# Mutations in an Antibody Fv Against a Brucella Tail Fiber Protein

The target is the putative tail fiber protein gp53-like C-terminal domain-containing protein from Brucella pseudogrignonensis: MGGVDNAAYKKLPGGLIFQTGSVTQTGTDYRINFPSAFPTACMWVKARSTYPIEGIQYLGIATTGKTASGVDIRVRNMVNGGTVQPQGSVPVEWFAVGY

The starting design is an antibody Fv, a VH and a VL: VH: QVKLQQSGAEFVKAGASVKLSCKTSGYTRRMNPIHWVKQSPGQGLEWIGEIDTYYGKPNYNQKFKGKATLTVDKSSSTAYMHLNSLTSEDSAVYYCTSYYGYSQSWGQGTTVTVSS VL: DIELTQSPLSLPVSLGDQASISCTSSQSLTNSDGNAILHWYLQKPGQSPKLLIYTASNRESGVPDRFSGSGSGTDFTLKISRVEAADLGIYFCSQIYVQPVTFGGGTKLEIK

Co-folded model of the target and the binder:
């Protein structure tokens, strides 16, 4: 895990397309572009960190602003008993479905 | 409060290589990456790349692929940047920097001077 | 790459003056949450850059309130309401929204 990944692009019956990939980015709030834009729309995108949860810290990944070509990512950590803080430069795996 | 201490100035001949270091101390969560920035004469800033401190996975500005190699030694909390095949265009001040939350710490910079 | 263009390149002032520095991005830096991922740095002579303003308008801890940032989308401004000697140096804008990270060319704030 944890390297440069070949982005996968798979067509399914009915015109659905899967795309996957991974990224490590400088910022806590950034945008990724899919390897290929969906012809019509991105229906869903899900992202997660591949870092393990250790100690009193948890990583959360939000996705917003999805388009046929990409999505905004927000990376946050939460320390038990503390406040949510931005977090950057963690490996993020993502998966997107669309048409 | 993260502190970044960089290695001393380098005076090297064209064609040589140099390895710069950046040691972190203070509060450093294991997920804080180390970034490297080049400041050329005339004070332009260029992002070279970053390296995560957990897996040691680098991510490069395409412009610096082949020129720079980033590594990290977790046991000593030290990041390294190797610059190969130096030319006068590589003469610059090189900074390491780290983000934690929205805050950011910078090392003091390492001056690299490449002579012909 | 996202290009950042700063204006002016040199800004001579008298102490106590207001100063205004512009940064224009080749692409919008405003994310879908309405936050603009644009930072401002000051580099004093002989020192490394130091963060002043993050996400367009938020002052870093310890930065005096005479510094203010504004803007969204592609156009950003840093203002200093009353320039002090400690404010002299080179100001950079930077975006970390879309890699590669890029910086503006800098604005030198100096005494007339």
């Amino acid at each position: 895990m944890g390297g440069v990944d070949n982005a996968a692009y798979k067509k399914l019956p009915g015109g659905l397309i899967f795309q996957t990939g991974s990224v490590t980015q400088t910022g806590t709030d950034y945008r990724i572009n899919f390897p290929s834009a969906f012809p019509t729309a991105c229906m869903w995108v899900k992202a997660r960190s591949t870092y393990p949860i250790e100690g009193i810290q948890y990583l959360g990944i939000a996705t917003t602003g999805k388009t046929a070509s990409g999505v905004d990512i927000r990376v946050r950590n939460m320390v038990n008993g503390g406040t949510v803080q931005p977090q950057g430069s963690v490996p993020v795996e993502w998966f997107a479905v669309g048409y | 409060q993260v502190k970044l201490q960089q290695s001393g100035a380098e005076f090297v001949k064209a064609g040589a290589s140099v390895k710069l270091s950046c040691k972190t101390s203070g509060y450093t969560r294991r997920m804080n990456p180390i970034h490297w920035v080049k400041q050329s004469p005339g004070q332009g800033l260029e992002w070279i790349g970053e390296i995560d401190t957990y897996y040691g996975k680098p991510n490069y500005n395409q412009k610096f692929k082949g020129k720079a190699t980033l590594t990290v030694d977790k046991s000593s909390s030290t990041a390294y940047m190797h610059l190969n095949s130096l030319t006068s265009e590589d003469s610059a001040v090189y900074y390491c920097t780290s983000y934690y939350g929205y805050s950011q710490s910078w090392g003091q910079g390492t001056t690299v001077t490449v002579s012909s | 790459d996202i290009e950042l263009t700063q204006s002016p390149l040199s800004l001579p002032v008298s102490l106590g003056d207001q100063a205004s520095i512009s940064c224009t991005s080749s692409q919008s830096l405003t994310n879908s949450d309405g936050n603009a991922i644009l930072h401002w740095y000051l580099q004093k002579p002989g020192q490394s850059p130091k963060l002043l303003i993050y996400t367009a308008s938020n002052r870093e801890s310890g930065v005096p309130d005479r510094f203010s940032g504004s803007g969204s989308g592609t156009d950003f401004t840093l203002k200093i309401s009353r320039v002090e000697a400690a404010d002299l140096g080179i100001y950079f804008c930077s975006q970390i929204y879309v890699q590669p990270v890029t910086f503006g060319g800098g604005t030198k704030l100096e005494i007339k």

No laboratory measurement stands behind what follows; the structures and the binding outcomes alike are computational predictions.

## VH arginine 30 to methionine, with VL serine 32 to aspartate

Residues are numbered sequentially along each chain, and the starting design serves as the best design so far. Change VH arginine 30 to methionine and VL serine 32 to aspartate, both in first CDR loops. Pick the right word for this candidate's binding: stronger or weaker? Much weaker, by prediction, so the starting design stays in place. VL Ser32 hydrogen-bonds to the target's Thr64, Asp72 and the backbone of Gly65, while VH Arg30 only grazes target Glu54. The model finds no clear placement for the candidate. Aspartate probably suits this spot badly because it brings a negative charge towards target Asp72, though the two mutations are not separated.

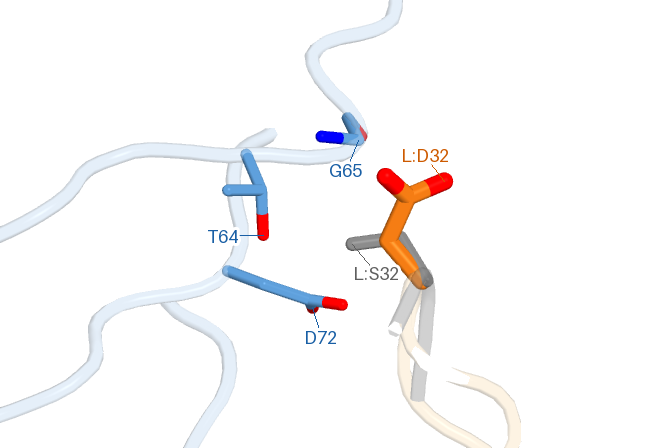
Close-up of VL serine 32 to aspartate, with the old side chain gray, the new one orange, and target residues Thr64, Gly65 and Asp72 blue. Dashes in these pictures mark polar contacts in a single prediction; some don't hold up in repeat predictions, and the text doesn't count them.

## VH arginine 30 to phenylalanine, with VH aspartate 52 to glycine

Now take arginine 30 to phenylalanine and aspartate 52, in the second CDR loop of VH, to glycine. I would be grateful to learn whether this candidate is expected to keep, gain or lose binding to the target. It is expected to lose binding, and the best design so far is unchanged. VH Asp52 hydrogen-bonds to target Tyr51 and lies against it. Glycine has no side chain to do either, which may account for part of the loss. The candidate's own contacts cannot be read with confidence, and phenylalanine 30 may share the blame.

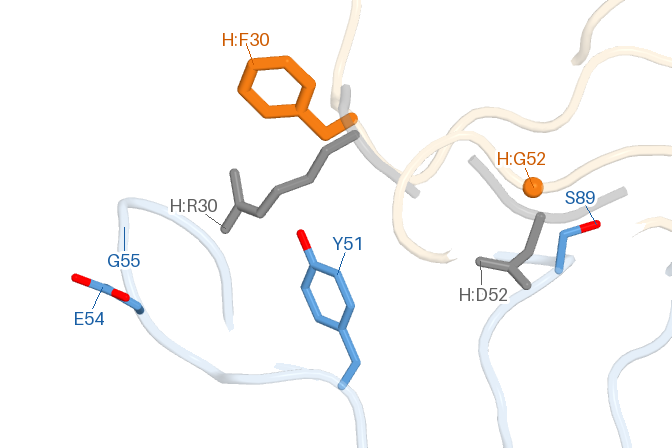
Close-up of VH arginine 30 to phenylalanine and aspartate 52 to glycine, with target residues Tyr51, Glu54, Gly55 and Ser89.

## VH aspartate 52 to tyrosine, tyrosine 55 to aspartate and tyrosine 102 to phenylalanine

Does this trio, two mutations in the second CDR loop of VH and one in the third, undermine what the best design so far does well? Yes, the prediction is weaker binding, and the trio is dropped. VH Tyr55 hydrogen-bonds through its side chain to the backbone of target Thr50 and rests against Tyr51 and Pro91. Aspartate has no aromatic ring to lay on those residues, a plausible source of trouble. With three mutations at once and no dependable placement, that remains a suspicion.

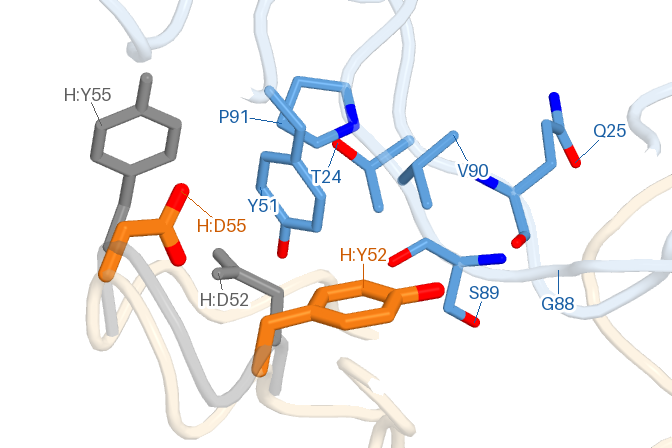
Close-up of VH aspartate 52 to tyrosine and tyrosine 55 to aspartate, the variant laid onto the earlier design's pose, with target residues Thr24, Gln25, Tyr51, Gly88, Ser89, Val90 and Pro91.

## VH tyrosine 102 to lysine, with VL isoleucine 37 to tyrosine

Here tyrosine 102, in the third CDR loop of VH, becomes lysine, and isoleucine 37, in the first CDR loop of VL, becomes tyrosine. Stronger or weaker? Much weaker, the model predicts, and the best design so far holds its place. VH Tyr102 lies against target Pro86, while VL Ile37 merely brushes Asp29. Those are modest contacts to set against so large a predicted drop. They don't explain it, and the candidate has no clear placement to consult.

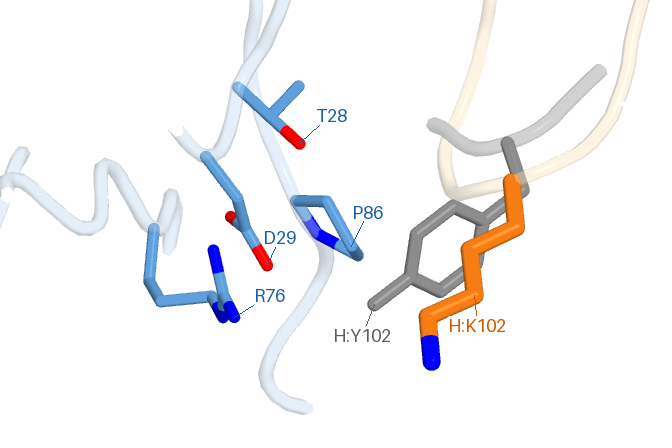
Close-up of VH tyrosine 102 to lysine, with target residues Thr28, Asp29, Arg76 and Pro86.

## VH asparagine 32 to glutamine, with VH glycine 101 to arginine

Suppose VH asparagine 32, in the first CDR loop, becomes glutamine, and glycine 101, in the third, becomes arginine. Should we expect binding to be kept, gained or lost? Kept, by prediction: the candidate comes out about equal, and the best design so far is not replaced. Asparagine 32 only skims target Gln87, whereas glutamine forms a hydrogen bond with it. Arginine 101 makes only light contact with Gln85 and Pro86, much as glycine did with Thr28 and Pro86. One extra modelled hydrogen bond, then, need not bring a predicted gain.

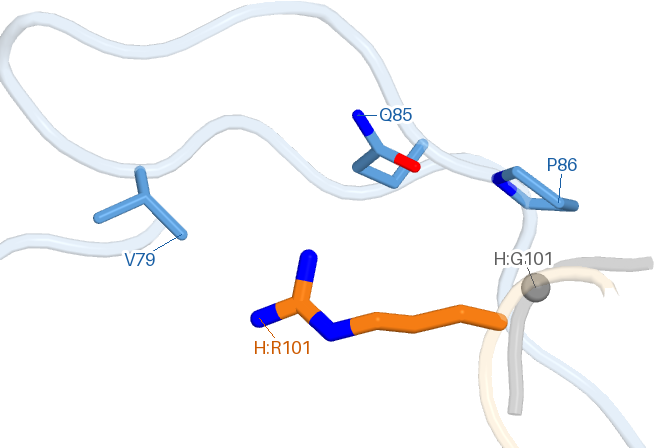
Close-up of VH glycine 101 to arginine, with target residues Val79, Gln85 and Pro86.

## VH lysine 57 to tyrosine, with VL isoleucine 96 to tyrosine and glutamine 99 to asparagine

Do these three mutations, one in the second CDR loop of VH and two in the third of VL, undermine the best design so far? Yes, severely, according to the prediction, and none is carried forward. VL Ile96 sits against target Thr26 and Gly27, and VL Gln99 against Gln25. VH Lys57 has only a glancing contact with Ser22. Asparagine is shorter than glutamine and may fall short of Gln25, but the model gives no reliable placement and the three effects cannot be told apart.

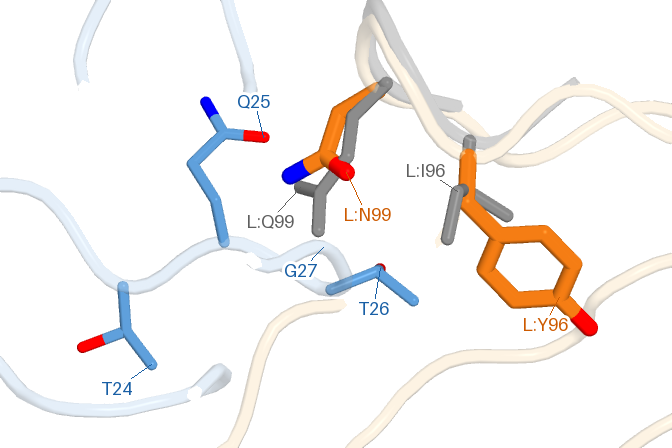
Close-up of VL glutamine 99 to asparagine and isoleucine 96 to tyrosine, the variant laid onto the earlier design's pose, with target residues Thr24, Gln25, Thr26 and Gly27.

## VH arginine 30 to tyrosine, with VH methionine 31 to glycine

Two neighbours in the first CDR loop of VH change together: arginine 30 to tyrosine and methionine 31 to glycine. Is the predicted binding stronger or weaker? Neither; it is about equal, and the best design so far remains. Methionine 31 rests on target Tyr51, Gln57 and Leu59, and its backbone hydrogen-bonds to Gln87. Glycine keeps only faint contact with Tyr51 and Ser89. Tyrosine 30, meanwhile, settles against Tyr51, so its aromatic ring may make up for some of what methionine gave.

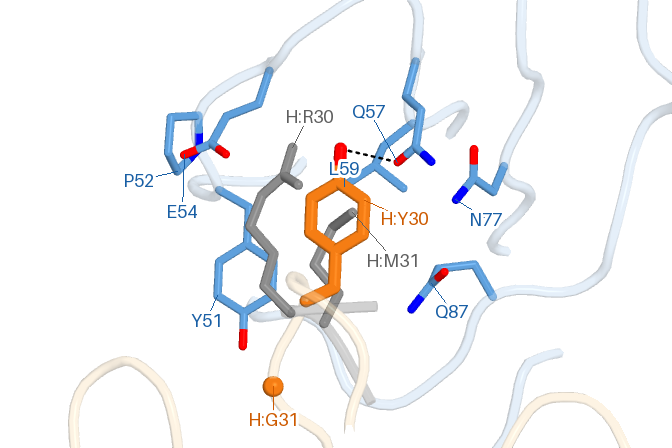
Close-up of VH arginine 30 to tyrosine and methionine 31 to glycine, with target residues Tyr51, Pro52, Glu54, Gln57, Leu59, Asn77 and Gln87.

## VL aspartate 33 to leucine, with VL isoleucine 96 to asparagine

Next, aspartate 33 in the first CDR loop of VL becomes leucine, and isoleucine 96 in the third becomes asparagine. Is this candidate likely to keep, gain or lose binding? It is predicted to gain, and it becomes the best design so far. Aspartate 33 has a salt bridge with target Arg74 but also lies near Asp29, a like charge. Leucine gives up the salt bridge and rests against Thr64 and Arg74; relief from that repulsion may help. Asparagine 96 touches Thr26 and Gly27 more lightly than isoleucine did, while VH Glu50 gains a hydrogen bond to Thr26. The pair shares the credit.

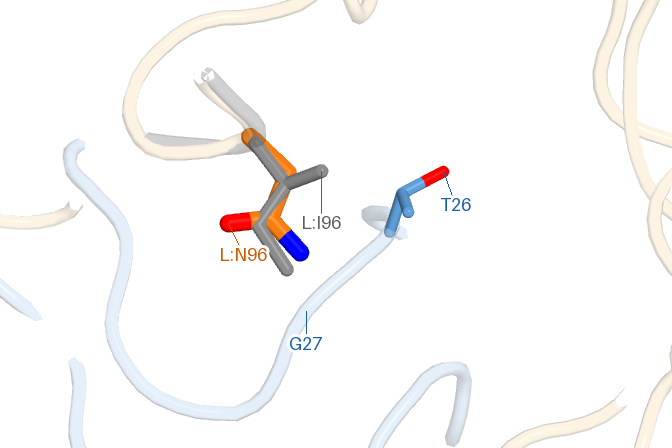
Close-up of VL isoleucine 96 to asparagine, with target residues Thr26 and Gly27.

## VH tyrosine 102 to phenylalanine, with VL asparagine 31 to serine and glutamine 99 to leucine

Does this set undermine what the new best design does well? No, it keeps pace: predicted binding is about the same, and the set is not adopted. Phenylalanine 102 still lies against target Pro86, and leucine 99 still covers Gln25 but loses glutamine's hydrogen bond to Thr26. VL residue 31 has only slight contact either way. VH Glu50 lets go of Thr26, while VL Asn35 gains a hydrogen bond to Asp29. Polar contacts lost and gained may roughly cancel.

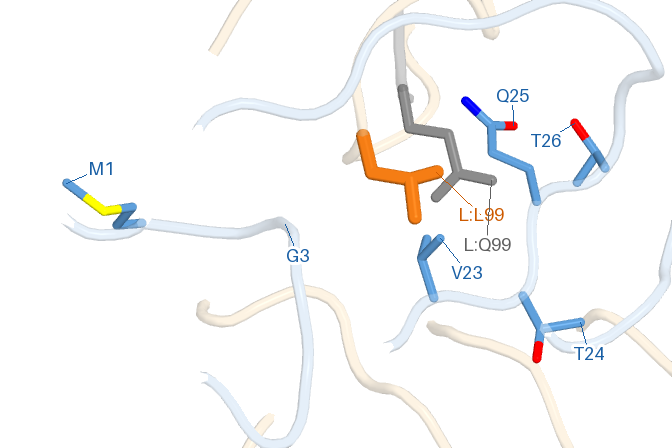
Close-up of VL glutamine 99 to leucine, with target residues Met1, Gly3, Val23, Thr24, Gln25 and Thr26.

## VH proline 33 to glycine, with VL leucine 33 to glutamate and tyrosine 97 to tryptophan

Position 33 changes in both chains, proline to glycine in VH and leucine to glutamate in VL, while VL tyrosine 97 becomes tryptophan. Stronger or weaker? Weaker, by prediction, so the best design so far stands. Tryptophan 97 retains every listed contact of tyrosine, with Tyr30, Arg31 and Asp72 of the target. Glutamate 33 forms a salt bridge with Arg74 but puts a negative charge near Asp29, a likely cost. Glycine 33 touches Ser89 less firmly than proline, and VH Glu50 loses its hydrogen bond to Ser89. No single mutation can be held responsible.

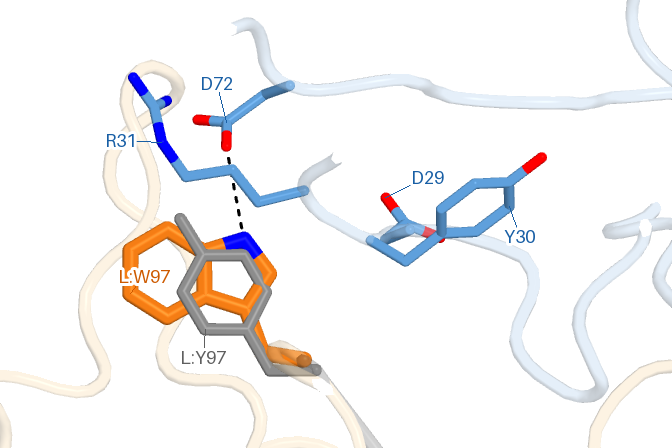
Close-up of VL tyrosine 97 to tryptophan, with target residues Asp29, Tyr30, Arg31 and Asp72.

## VH arginine 30 to tyrosine, with VL leucine 33 to aspartate and asparagine 96 to isoleucine

The two VL mutations here restore the starting residues, and VH arginine 30 becomes tyrosine as well. Would you expect binding to be kept, gained or lost? Lost, the model predicts, and the best design so far keeps its leucine and asparagine. Tyrosine 30 reaches target Tyr51, Gln57, Leu59 and Gln87, yet this broad contact doesn't rescue the candidate. Aspartate 33 regains its salt bridge with Arg74 and, with it, the like charge of Asp29 nearby, which again looks unfavorable. Isoleucine 96 rests on Gly27.

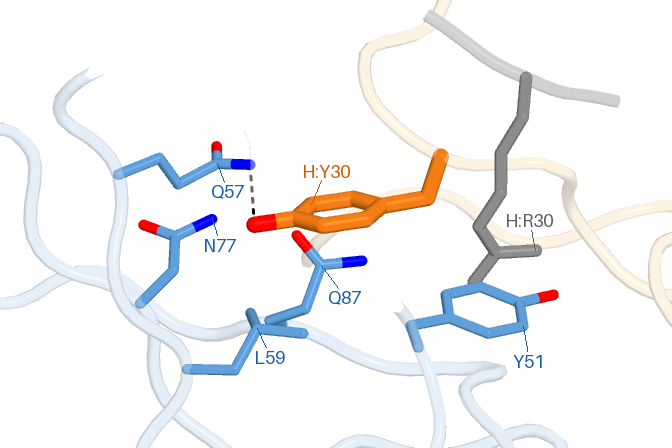
Close-up of VH arginine 30 to tyrosine, the old binder laid onto the new pose, with target residues Tyr51, Gln57, Leu59, Asn77 and Gln87.

## VH tyrosine 55 to tryptophan, with VH glycine 101 to glutamate

Does exchanging tyrosine 55 for tryptophan and glycine 101 for glutamate, both in VH, undermine the best design so far? No, predicted binding is about equal, though that earns the pair no place in it. Tryptophan 55 still hydrogen-bonds to target Thr50 and lies against Pro91, trading contact with Tyr51 for contact with Thr50. One aromatic side chain probably stands in for another here. Glutamate 101 only skims Thr28 and Pro86. VH Glu50 shifts from Thr26 towards Thr24, with no clear predicted penalty.

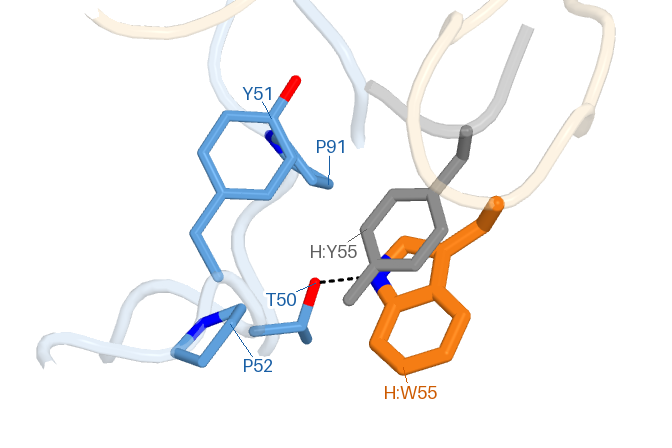
Close-up of VH tyrosine 55 to tryptophan, with target residues Thr50, Tyr51, Pro52 and Pro91.

## VH histidine 35 to arginine, with VH tyrosine 99 to histidine

Consider histidine 35 to arginine in the first CDR loop of VH, and tyrosine 99 to histidine in the third. Which word fits the binding, stronger or weaker? Stronger, by prediction, and this candidate becomes the best design so far. Histidine 35 touches target Thr26 and hydrogen-bonds to Ser89; arginine gives up Ser89 but both touches and hydrogen-bonds to Thr26. Histidine 99 also rests against Thr26, where tyrosine had no steady contact. Two polar side chains gathered on a polar threonine may explain the gain, even as VH Glu50 loses Ser89 and VH Lys57 loses a salt bridge with Asp5.

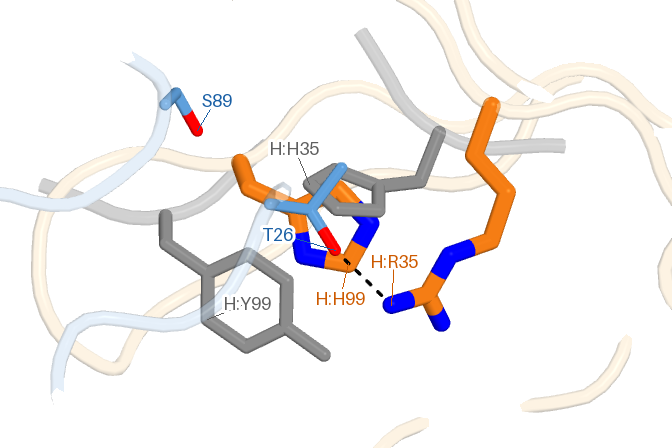
Close-up of VH histidine 35 to arginine and tyrosine 99 to histidine, with target residues Thr26 and Ser89.

## VH proline 33 to leucine, with VL tyrosine 97 to serine

With VH proline 33 turned to leucine and VL tyrosine 97 to serine, is binding expected to hold, rise or fall? It is predicted to fall a long way, and the best design so far is kept. VL Tyr97 lies against target Tyr30, Arg31 and Asp72, hydrogen-bonds to Asp72, and pairs backbone to backbone with Arg31. Serine is too small to cover the same surface, a likely weakness. Proline 33, which touches Thr26 and Ser89, changes too, and the candidate's placement is unclear.

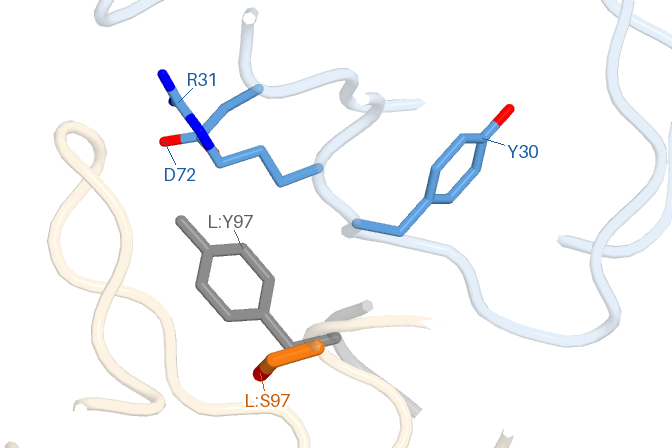
Close-up of VL tyrosine 97 to serine, the variant laid onto the earlier design's pose, with target residues Tyr30, Arg31 and Asp72.

## VH aspartate 52 to glycine, with VL tyrosine 97 to serine

Does VL serine 97, this time beside VH aspartate 52 to glycine, undermine the best design so far? Yes, and again the predicted loss is large, so neither mutation is kept. Aspartate 52 hydrogen-bonds to target Tyr51 and touches Pro91, and glycine has no side chain for either job. Serine 97 again lacks tyrosine's aromatic ring. Its return with a different partner and a similar result deepens suspicion of it, but doesn't isolate it.

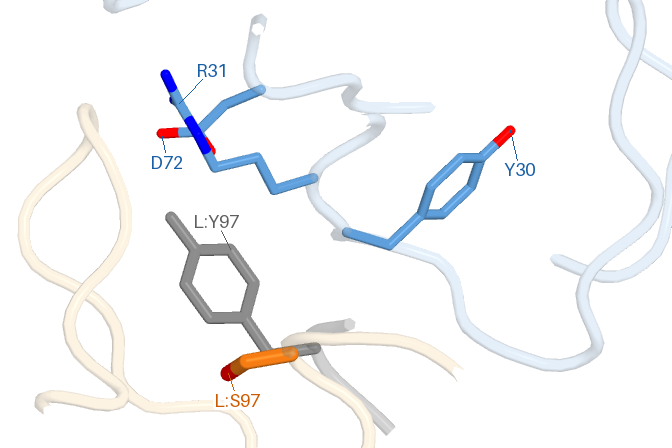
Close-up of VL tyrosine 97 to serine, the variant laid onto the earlier design's pose, with target residues Tyr30, Arg31 and Asp72.

## VL serine 32 to glycine, with VL asparagine 96 to aspartate

Now serine 32 becomes glycine and asparagine 96 becomes aspartate, both in VL. Stronger or weaker? Weaker, the model predicts, and the best design so far is untouched. Glycine 32 keeps the backbone hydrogen bond to target Asp72 but loses every side-chain contact with Thr64, Gly65 and Asp72. That missing hydroxyl is a reasonable suspect. Aspartate 96 sits against Gly27, so its contact is not lost, but its part in the result stays unknown.

## VH glycine 101 to valine, with VL leucine 33 to valine

Two valines arrive, at VH 101 in place of glycine and at VL 33 in place of leucine. Is this candidate likely to keep, gain or lose binding? Likely to lose it, by prediction, and the best design so far carries on. Valine 33 still rests against target Thr64 but no longer against Arg74, perhaps because it is shorter than leucine. Valine 101 has only light contact with Gln85 and Pro86. VH Glu50 also loses its hydrogen bond to Thr26, so the cause is not settled.

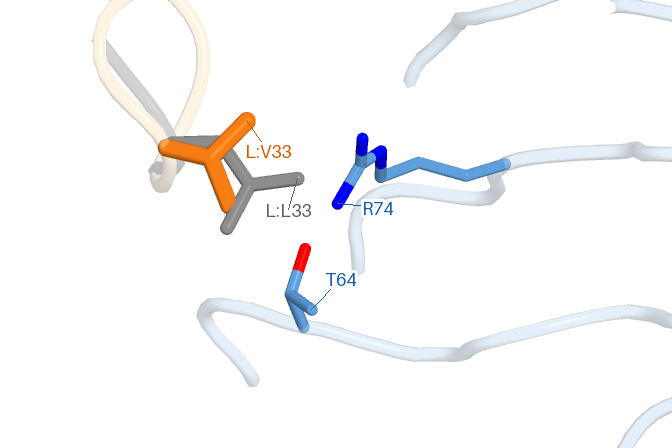
Close-up of VL leucine 33 to valine, with target residues Thr64 and Arg74.

## VH arginine 30 to lysine, with VH proline 33 to alanine and tyrosine 102 to arginine

Do these three VH mutations undermine what the best design so far does well? No, they build on it: predicted binding is stronger, and all three are carried forward. Lysine 30 lightly touches target Tyr51 and Glu54, where its positive charge may be welcome. Alanine 33 keeps proline's contact with Ser89 but not with Thr26, and arginine 102 still lies against Pro86. VH Met31 gains contact with Gln87 and Val90, while VH Arg35 no longer rests against Thr26. These mixed changes don't show which mutation matters most.

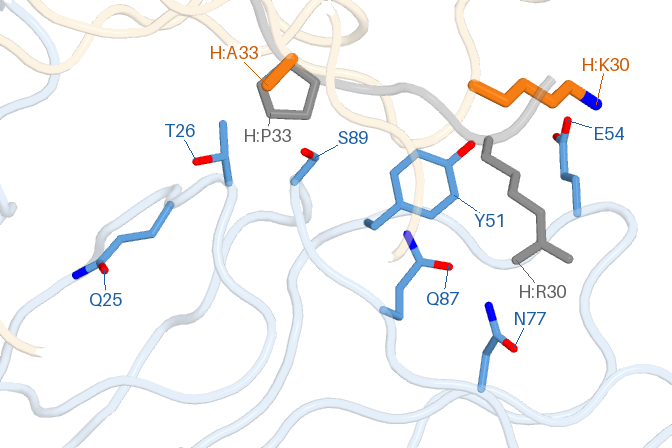
Close-up of VH proline 33 to alanine and arginine 30 to lysine, with target residues Gln25, Thr26, Tyr51, Glu54, Asn77, Gln87 and Ser89.

## The final design

This last candidate is the best overall, with predicted binding far stronger than that of the starting design. It carries lysine 30, alanine 33, arginine 35, histidine 99 and arginine 102 in VH, and leucine 33 and asparagine 96 in VL: VH: QVKLQQSGAEFVKAGASVKLSCKTSGYTRKMNAIRWVKQSPGQGLEWIGEIDTYYGKPNYNQKFKGKATLTVDKSSSTAYMHLNSLTSEDSAVYYCTSHYGRSQSWGQGTTVTVSS VL: DIELTQSPLSLPVSLGDQASISCTSSQSLTNSLGNAILHWYLQKPGQSPKLLIYTASNRESGVPDRFSGSGSGTDFTLKISRVEAADLGIYFCSQNYVQPVTFGGGTKLEIK

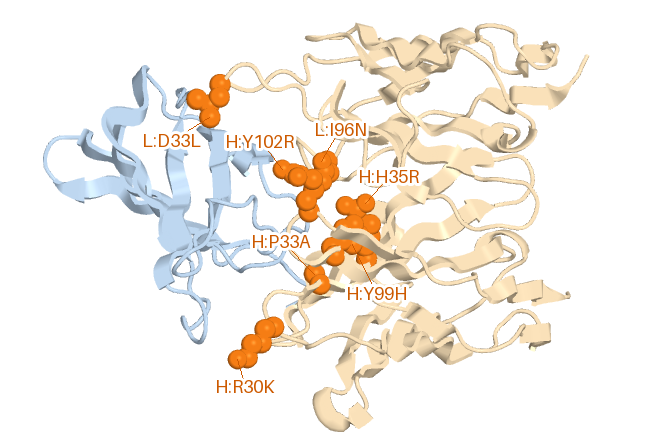
The whole final complex, with the target pale blue, the binder pale orange, and the side chains that differ from the start shown as orange spheres.

## What this target wants from a binder

In VL, the predictions favor an aromatic residue at 97, against target Tyr30, Arg31 and Asp72. Serine there accompanies two large predicted losses; tryptophan keeps the contacts, but in a weaker candidate. Position 32 favors serine, small and able to hydrogen-bond, over aspartate or glycine. Position 33 favors leucine: both acids, near target Asp29, and the shorter valine all appear in weaker candidates. Asparagine at 96 belongs to the best design, while isoleucine, aspartate and tyrosine come with losses, always in company. At 99, glutamine or leucine can cover Gln25.

In VH, the predictions favor polar side chains around target Thr26: arginine 35, histidine 99, and glutamate 50, which is never varied. Aspartate 52 is worth keeping, since glycine and tyrosine there come only with losses. Position 55 wants an aromatic residue against Pro91, tyrosine or tryptophan, rather than aspartate. Small alanine serves at 33, where glycine and leucine appear in weaker candidates. Lysine suits 30, and arginine suits 102 against Pro86; phenylalanine at 102 is tolerated in one setting, and lysine there falls in a much weaker pair.

What to avoid, then, is negative charge beside Asp29 or Asp72, and the loss of the side chains that cover Tyr30, Arg31 and Tyr51. Most mutations are tested in company, so these are leanings in the predictions, not settled rules.